An exposed tyrosine sits at the heart of this site, on a strand of a VTC domain-containing protein from Bacillota. An 87-residue minibinder lays its helix across that ring and pairs its own strands with the target's. All structures and outcomes here are computed predictions of the interface, not measurements.

Target: METIFKRYEKKYILTSFQYIQLKNTLKGRIVQDEFGQYIVRNLYYDTHDYALIRHSLSHPTFKEKLRLRKYENYPYQFIELKKKFEGVVYKRRMLVQDPDFQIKEEINHFIQTTAAAPKVALSYDREAFVCAKDRDLRITFDRNVRFQTQFLDFLPHDNERFLFDEPRIIMEIKTKDAIPYWLAGTLSDLDIFPCSCSKYGMIYENFLQKEDVCSTVY

Starting binder: GLEERIRRAARFFLAFFKDVFAFAGEFSSASYELYRDEDGRLRVRFRLENDAVIVYAYGLITENGNTGDIEVDILRVVRIDKADLRR

Here is the predicted structure of the unmutated complex.
Amino acid sequence: METIFKRYEKKYILTSFQYIQLKNTLKGRIVQDEFGQYIVRNLYYDTHDYALIRHSLSHPTFKEKLRLRKYENYPYQFIELKKKFEGVVYKRRMLVQDPDFQIKEEINHFIQTTAAAPKVALSYDREAFVCAKDRDLRITFDRNVRFQTQFLDFLPHDNERFLFDEPRIIMEIKTKDAIPYWLAGTLSDLDIFPCSCSKYGMIYENFLQKEDVCSTVY
Amino acid sequence: GLEERIRRAARFFLAFFKDVFAFAGEFSSASYELYRDEDGRLRVRFRLENDAVIVYAYGLITENGNTGDIEVDILRVVRIDKADLRR
């Protein structure tokens, strides 16, 4: 067992200018998927006081998350569970409507052990691309990241708040190998550098944590 | 090395599954098997068994190239009721 397949995933936050320039430079190298642009809607599970995301941001030895996800114009919902412990990551994705096996025990165990419930509705507009010459190189752009905490469903609501005051695009690059030289060079030329960020984490830090701490600062 | 880290991950998830499915009763047998599929991808099959049921869980094992984490994607879980096998 000398080798196993690797996966690389890097995240970036782009200005509108960087986004436009990058897409122009990648023209002809990447192909948009058949669905074009679509909305991704999520319901994140957490405790009443956001203990799961707060804990995750402290870089712990163990962390876990649960979310429901729905893609625009796809009728089925996904349940996504992730656990990480000391360099080992468990991932589970299930269709909510899967009739074949009542494997809700994992979800029930999560809910019972954490006391989690839906807490944040988080949505964004996604474009997905695949490299024309490498089907294992995928790029996504997520625009208009927005959230709300009062209506915990998959519908748009007037009270949604945007994560970014200035328009920003969150890009993810997923590949089987290291990022190719031509792509790394392009990113460097545009001053596009990776970040260690999550949409939910940034929403918590910028909005939800502050709302939990409303005392006067001395 | 890599092999020891993969086997440690498999043992961790075997223990996790025993806890998750404990409502079905105590398991008398719990094991895992590592194998390669036709594309050379590393896979794992977990098997938990007691007098009433057999539970299989199937996963794909990869390494996160950025962090070195061992990632196990559980793709399918199957429960077999032994009463159904006797028919």

Each mutant is compared with the working design, the best so far. Residues belong to the binder unless marked as the target's.

## Mutant 1

Problem: Tell me whether F13A+I74Y+R76Q leaves predicted binding better or worse than the start.

Solution: Neither; it looks about equal, so the start stays. F13 covers target V88, V89 and Y90, whereas A13 only grazes that tyrosine. Y74 keeps the contacts of I74, including backbone pairing with target K91, and position 76 remains peripheral. Losses and gains could be cancelling.

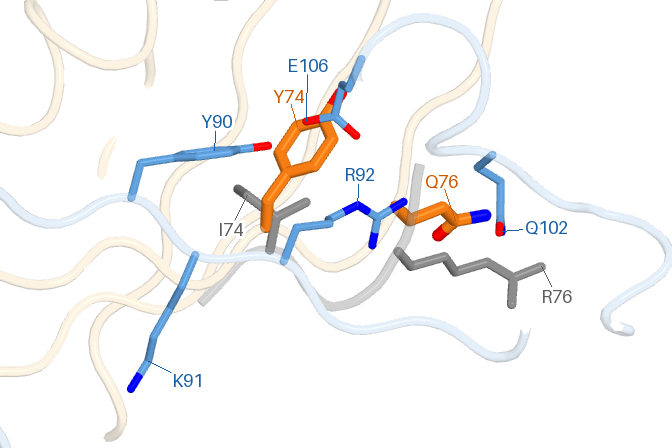
I74Y+R76Q near target Y90, K91 and R92, with old side chains gray, new ones orange and target residues blue. Only one of the repeated predictions is pictured each time, with dashes for its possible hydrogen bonds; only those that persist from model to model count as bonds in the text.

## Mutant 2

Problem: Is the binder predicted to bind better with V20R?

Solution: No, worse, so V20 stays. This helix valine rests against target E106 and H109. Arginine forms a salt bridge with the glutamate but gives up that packing, suggesting that a compact fit matters more here than charge pairing.

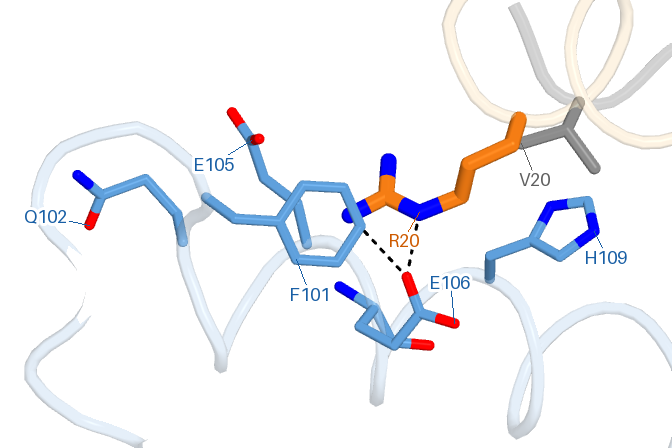
V20R beside target E105, E106 and H109.

## Mutant 3

Problem: What's the predicted binding outcome of R41E?

Solution: No meaningful shift, and R41 remains. Both side chains reach target F5 from strand 2. Glutamate adds salt bridges to target R7 and K176, but binder D73 loses its bridge to the same arginine, which may offset the gain.

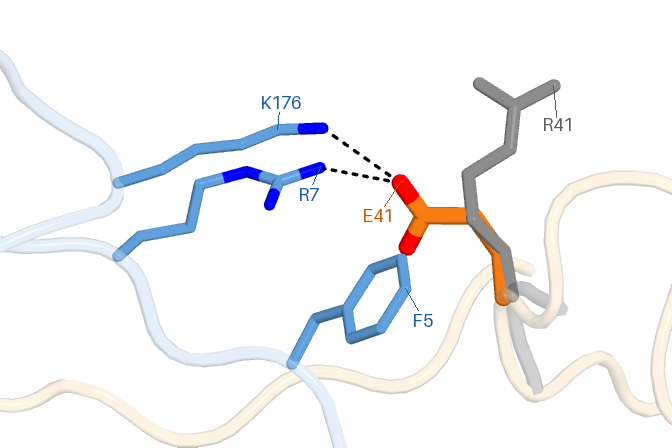
R41E with target F5, R7 and K176.

## Mutant 4

Problem: Can you tell me whether V55F+N66D improves or worsens predicted binding?

Solution: It improves it, and this becomes the working design. In the loop, D66 retains asparagine's hydrogen bond to the target E9 backbone, adds packing against target Y8 and K10, and forms a salt bridge with that lysine. Position 55, in strand 3, makes no lasting target contact either way. Aspartate seems the likelier contributor, though neither substitution is tested alone.

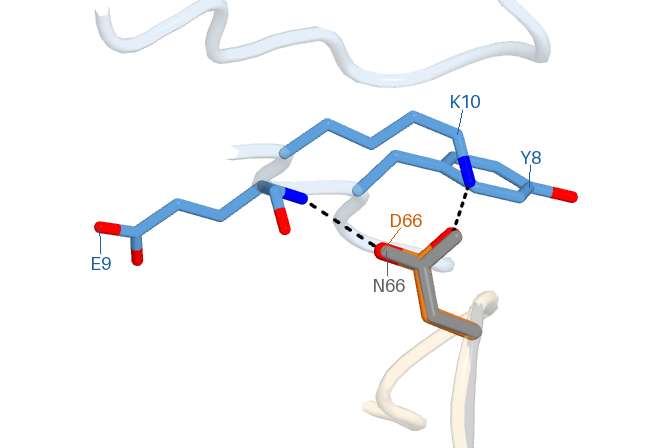
N66D alongside target Y8, E9 and K10.

## Mutant 5

Problem: Tell me whether E71K leaves predicted binding better or worse than the working design.

Solution: Far worse, so E71 stays. From strand 4, glutamate lies against target V89 and forms a salt bridge with target K91. Lysine keeps the valine contact but puts two positive charges close together, probably turning attraction into repulsion.

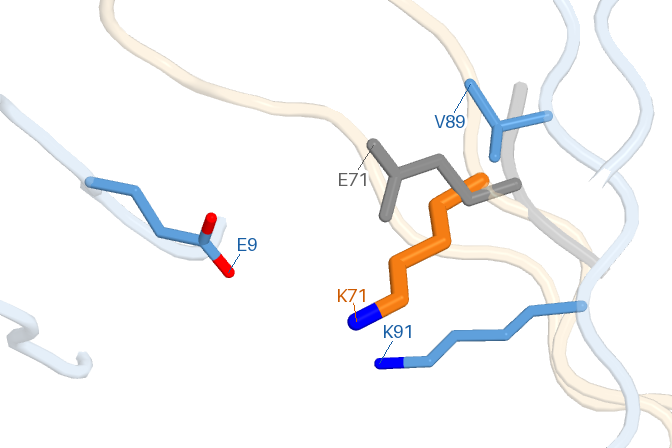
E71K among target E9, V89 and K91.

## Mutant 6

Problem: Is tighter binding expected with R36M?

Solution: No, about the same, and R36 is retained. This strand 1 arginine donates a hydrogen bond to the target T3 backbone, while methionine has no steady partner. That bond appears dispensable.

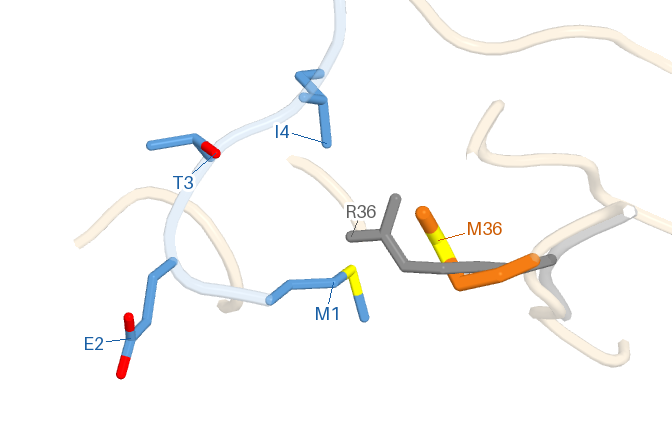
R36M near target M1, E2, T3 and I4.

## Mutant 7

Problem: What's the modelled binding outcome of E63D+D66K?

Solution: A large reduction, and neither substitution is kept. In strand 3, D63 preserves the packing against target I4 and K6 and the backbone pairing. K66 still touches target K10 but loses the salt bridge, along with the contacts to target Y8 and E9. Charge reversal is the likelier cause, although shortening E63 may contribute.

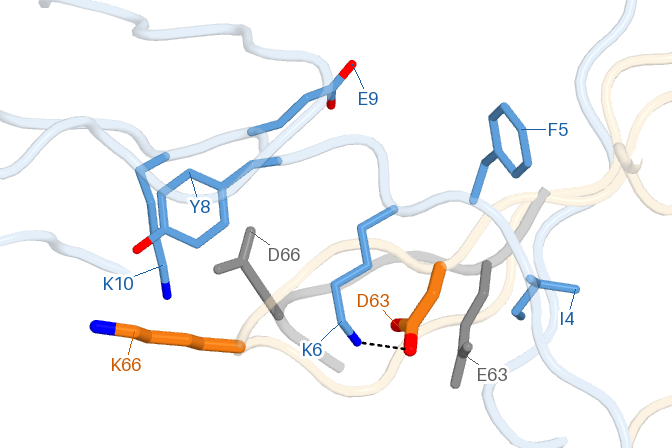
E63D+D66K with target I4, K6, Y8, E9 and K10.

## Mutant 8

Problem: Can you tell me whether E63Y+N64Q+V72W improves or worsens computed binding?

Solution: It worsens it, so the working design stands. Positions 63 and 72 keep their backbone pairing, Q64 only skims the target, and W72 adds contact with target V88. However, L2, I6 and F13 each lose some packing, and E71 now sits near the like charge of target E9. The bulky rings may disturb the fit, but no single substitution can be blamed.

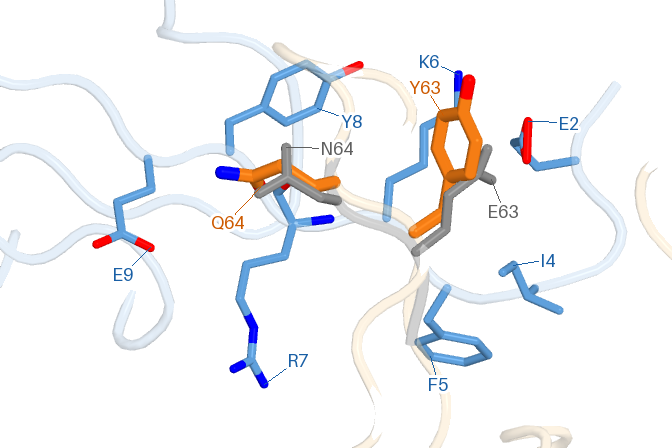
E63Y+N64Q along target I4 through E9.

## Mutant 9

Problem: Tell me whether F13A+F17Y+F21H leaves modelled binding better or worse.

Solution: Better, and all three are carried forward. Beforehand, F13 and F17 press on target Y90 and F21 on target E105; their replacements make only glancing contacts. Elsewhere on the helix, R8 gains a salt bridge and hydrogen bond to target E86, and F12 reaches target V88. A less crowded helix may settle more comfortably, though the individual contributions are unresolved.

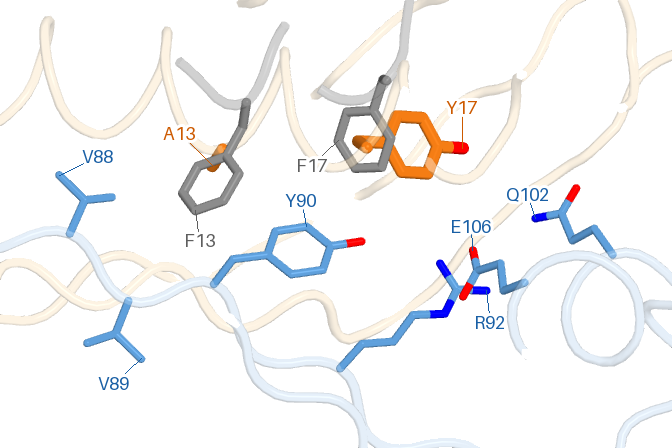
F13A+F17Y near target V88, Y90, R92 and E106.

## Mutant 10

Problem: Does the binder bind better, by prediction, with F55Q+I70Y?

Solution: No, about the same, and neither is adopted. F55 by now leans on target Q102, which glutamine hardly reaches. In strand 4, Y70 keeps backbone pairing with target G87 and V89 and picks up target I4 as binder L2 lets go of it. The exchanges may balance.

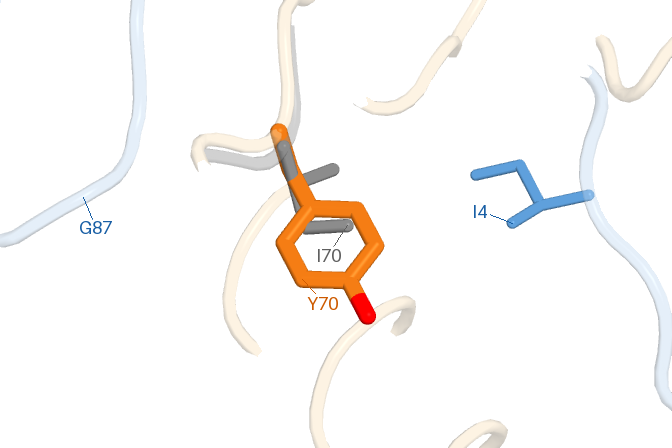
I70Y beside target I4 and G87.

## Mutant 11

Problem: What's the expected binding outcome of H21D+E63W?

Solution: A reduction, so both are dropped. W63 retains glutamate's packing and backbone bonds. D21, like histidine, only brushes target E106, but brings a negative charge toward it. Repulsion is plausible, as is a cost from lost packing at L2 and T62; the contacts do not settle the cause.

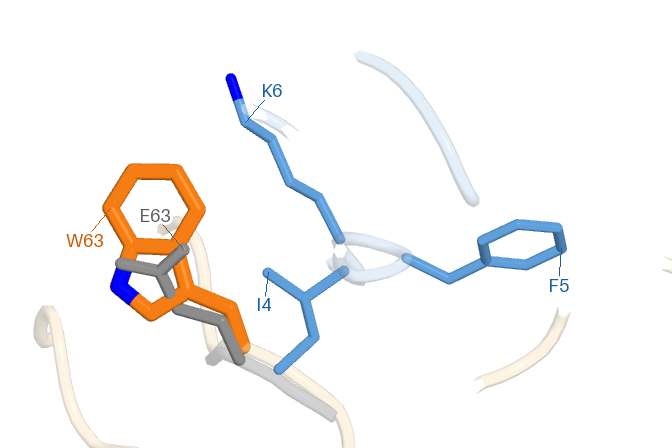
E63W with target I4, F5 and K6.

## Mutant 12

Problem: Can you tell me whether Y17A improves or worsens predicted binding?

Solution: It improves it, and A17 joins the working design. Tyrosine only skims target Y90, R92 and E106, so removing its ring sacrifices little. Alanine itself makes scant contact, but nearby V20 now settles against target Y90, suggesting that the smaller residue leaves room for a closer fit.

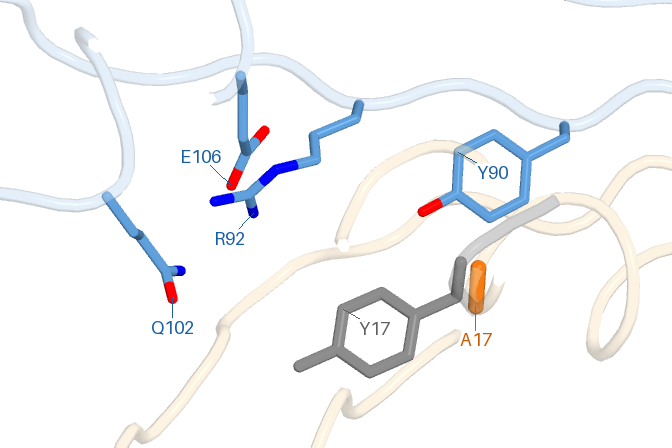
Y17A near target Y90, R92 and E106.

## Mutant 13

Problem: Tell me whether L2Q+F23Y leaves computed binding better or worse.

Solution: Neither; it looks about equal, and the working design is unchanged. Y23 keeps phenylalanine's contacts, reaches target H109 and hydrogen-bonds to the target Q102 backbone. At the helix's other end, Q2 loosens leucine's hold on target T3 and I4, perhaps cancelling any benefit.

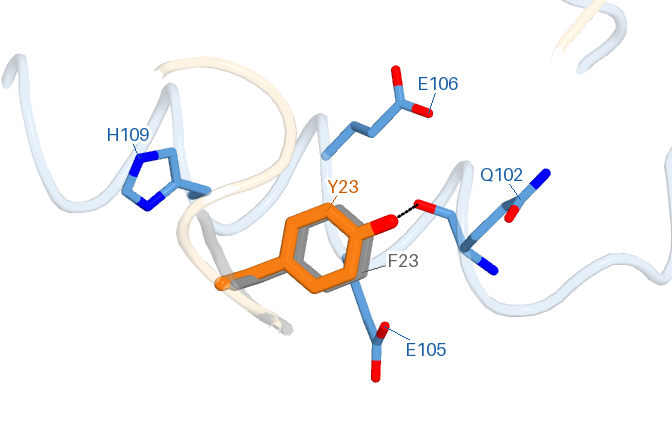
F23Y among target Q102, E105, E106 and H109.

## Mutant 14

Problem: Is the binder expected to bind better with A22G+D69P?

Solution: No, worse, so neither is kept. In strand 4, P69 still contacts target G87 and V89 but loses aspartate's salt bridge to target K84. Binder D66 also trades its bonds with target E9 and K10 for a bridge to target K6. Position 22 stays marginal to the interface. Proline may distort the adjoining loop, and glycine may loosen the helix.

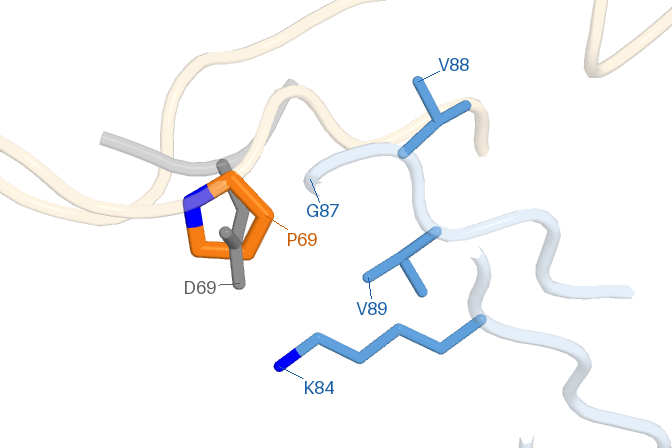
D69P beside target K84, G87 and V89.

## Mutant 15

Problem: What's the computed binding outcome of R36P?

Solution: No meaningful shift, so R36 stays. Like methionine, proline gives up the hydrogen bond to target T3 and makes no stable contact in its place. This again suggests that the interface depends little on this side chain.

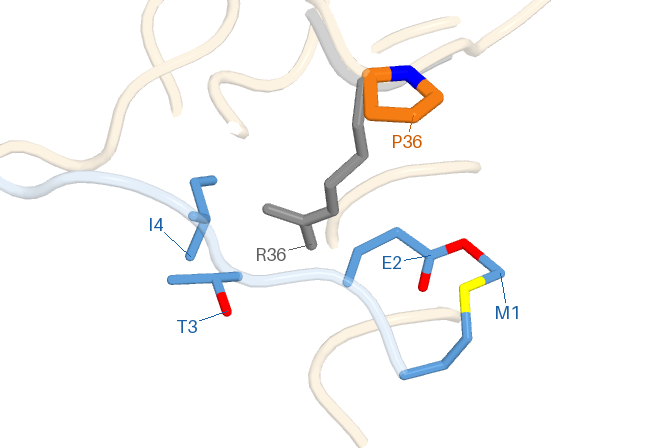
R36P near target M1, E2, T3 and I4.

## What the predictions favor

The best design is mutant 12, which carries F13A+F17A+F21H+V55F+N66D and is predicted to bind far better than the start.

Final binder: GLEERIRRAARFALAFAKDVHAFAGEFSSASYELYRDEDGRLRVRFRLENDAVIFYAYGLITENGDTGDIEVDILRVVRIDKADLRR

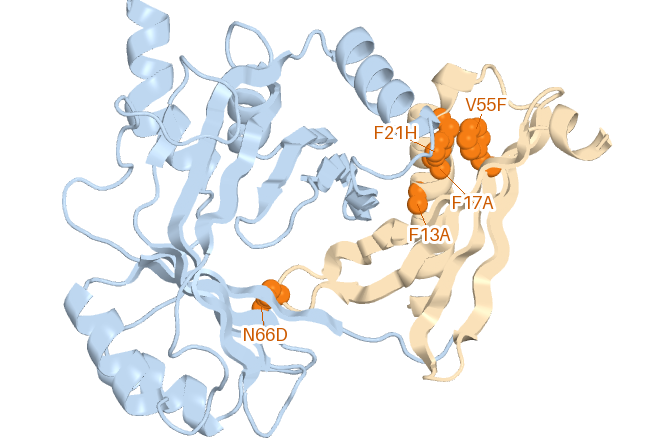
The final complex, with the target pale blue, the binder pale orange and side chains that differ from the start as orange spheres.

Backbone pairing frames the modelled interface: binder E63 and G65 run along target F5 and R7, while I70, V72 and I74 follow target G87, V89 and K91. Around this frame, the predictions favor acidic side chains facing the target's lysines. The clearest case is E71 with target K91, and combined substitutions support D66 with target K10 and D69 with target K84.

On the helix, the favored design uses aromatic F12 and F16 against target F85 and F23 against the target's helix. It has small residues at 13, 17 and 20 around target Y90, with single substitutions supporting A17 and V20. Positions 36 and 41 tolerate the replacements tried.

The predictions argue against lysine at 71, arginine at 20 and tyrosine at 17. Less certainly, because they come in combinations, they disfavor lysine at 66, large rings at 63 or 72, aspartate at 21, glycine at 22 and proline at 69. An added salt bridge need not improve predicted binding when it displaces packing or another bridge.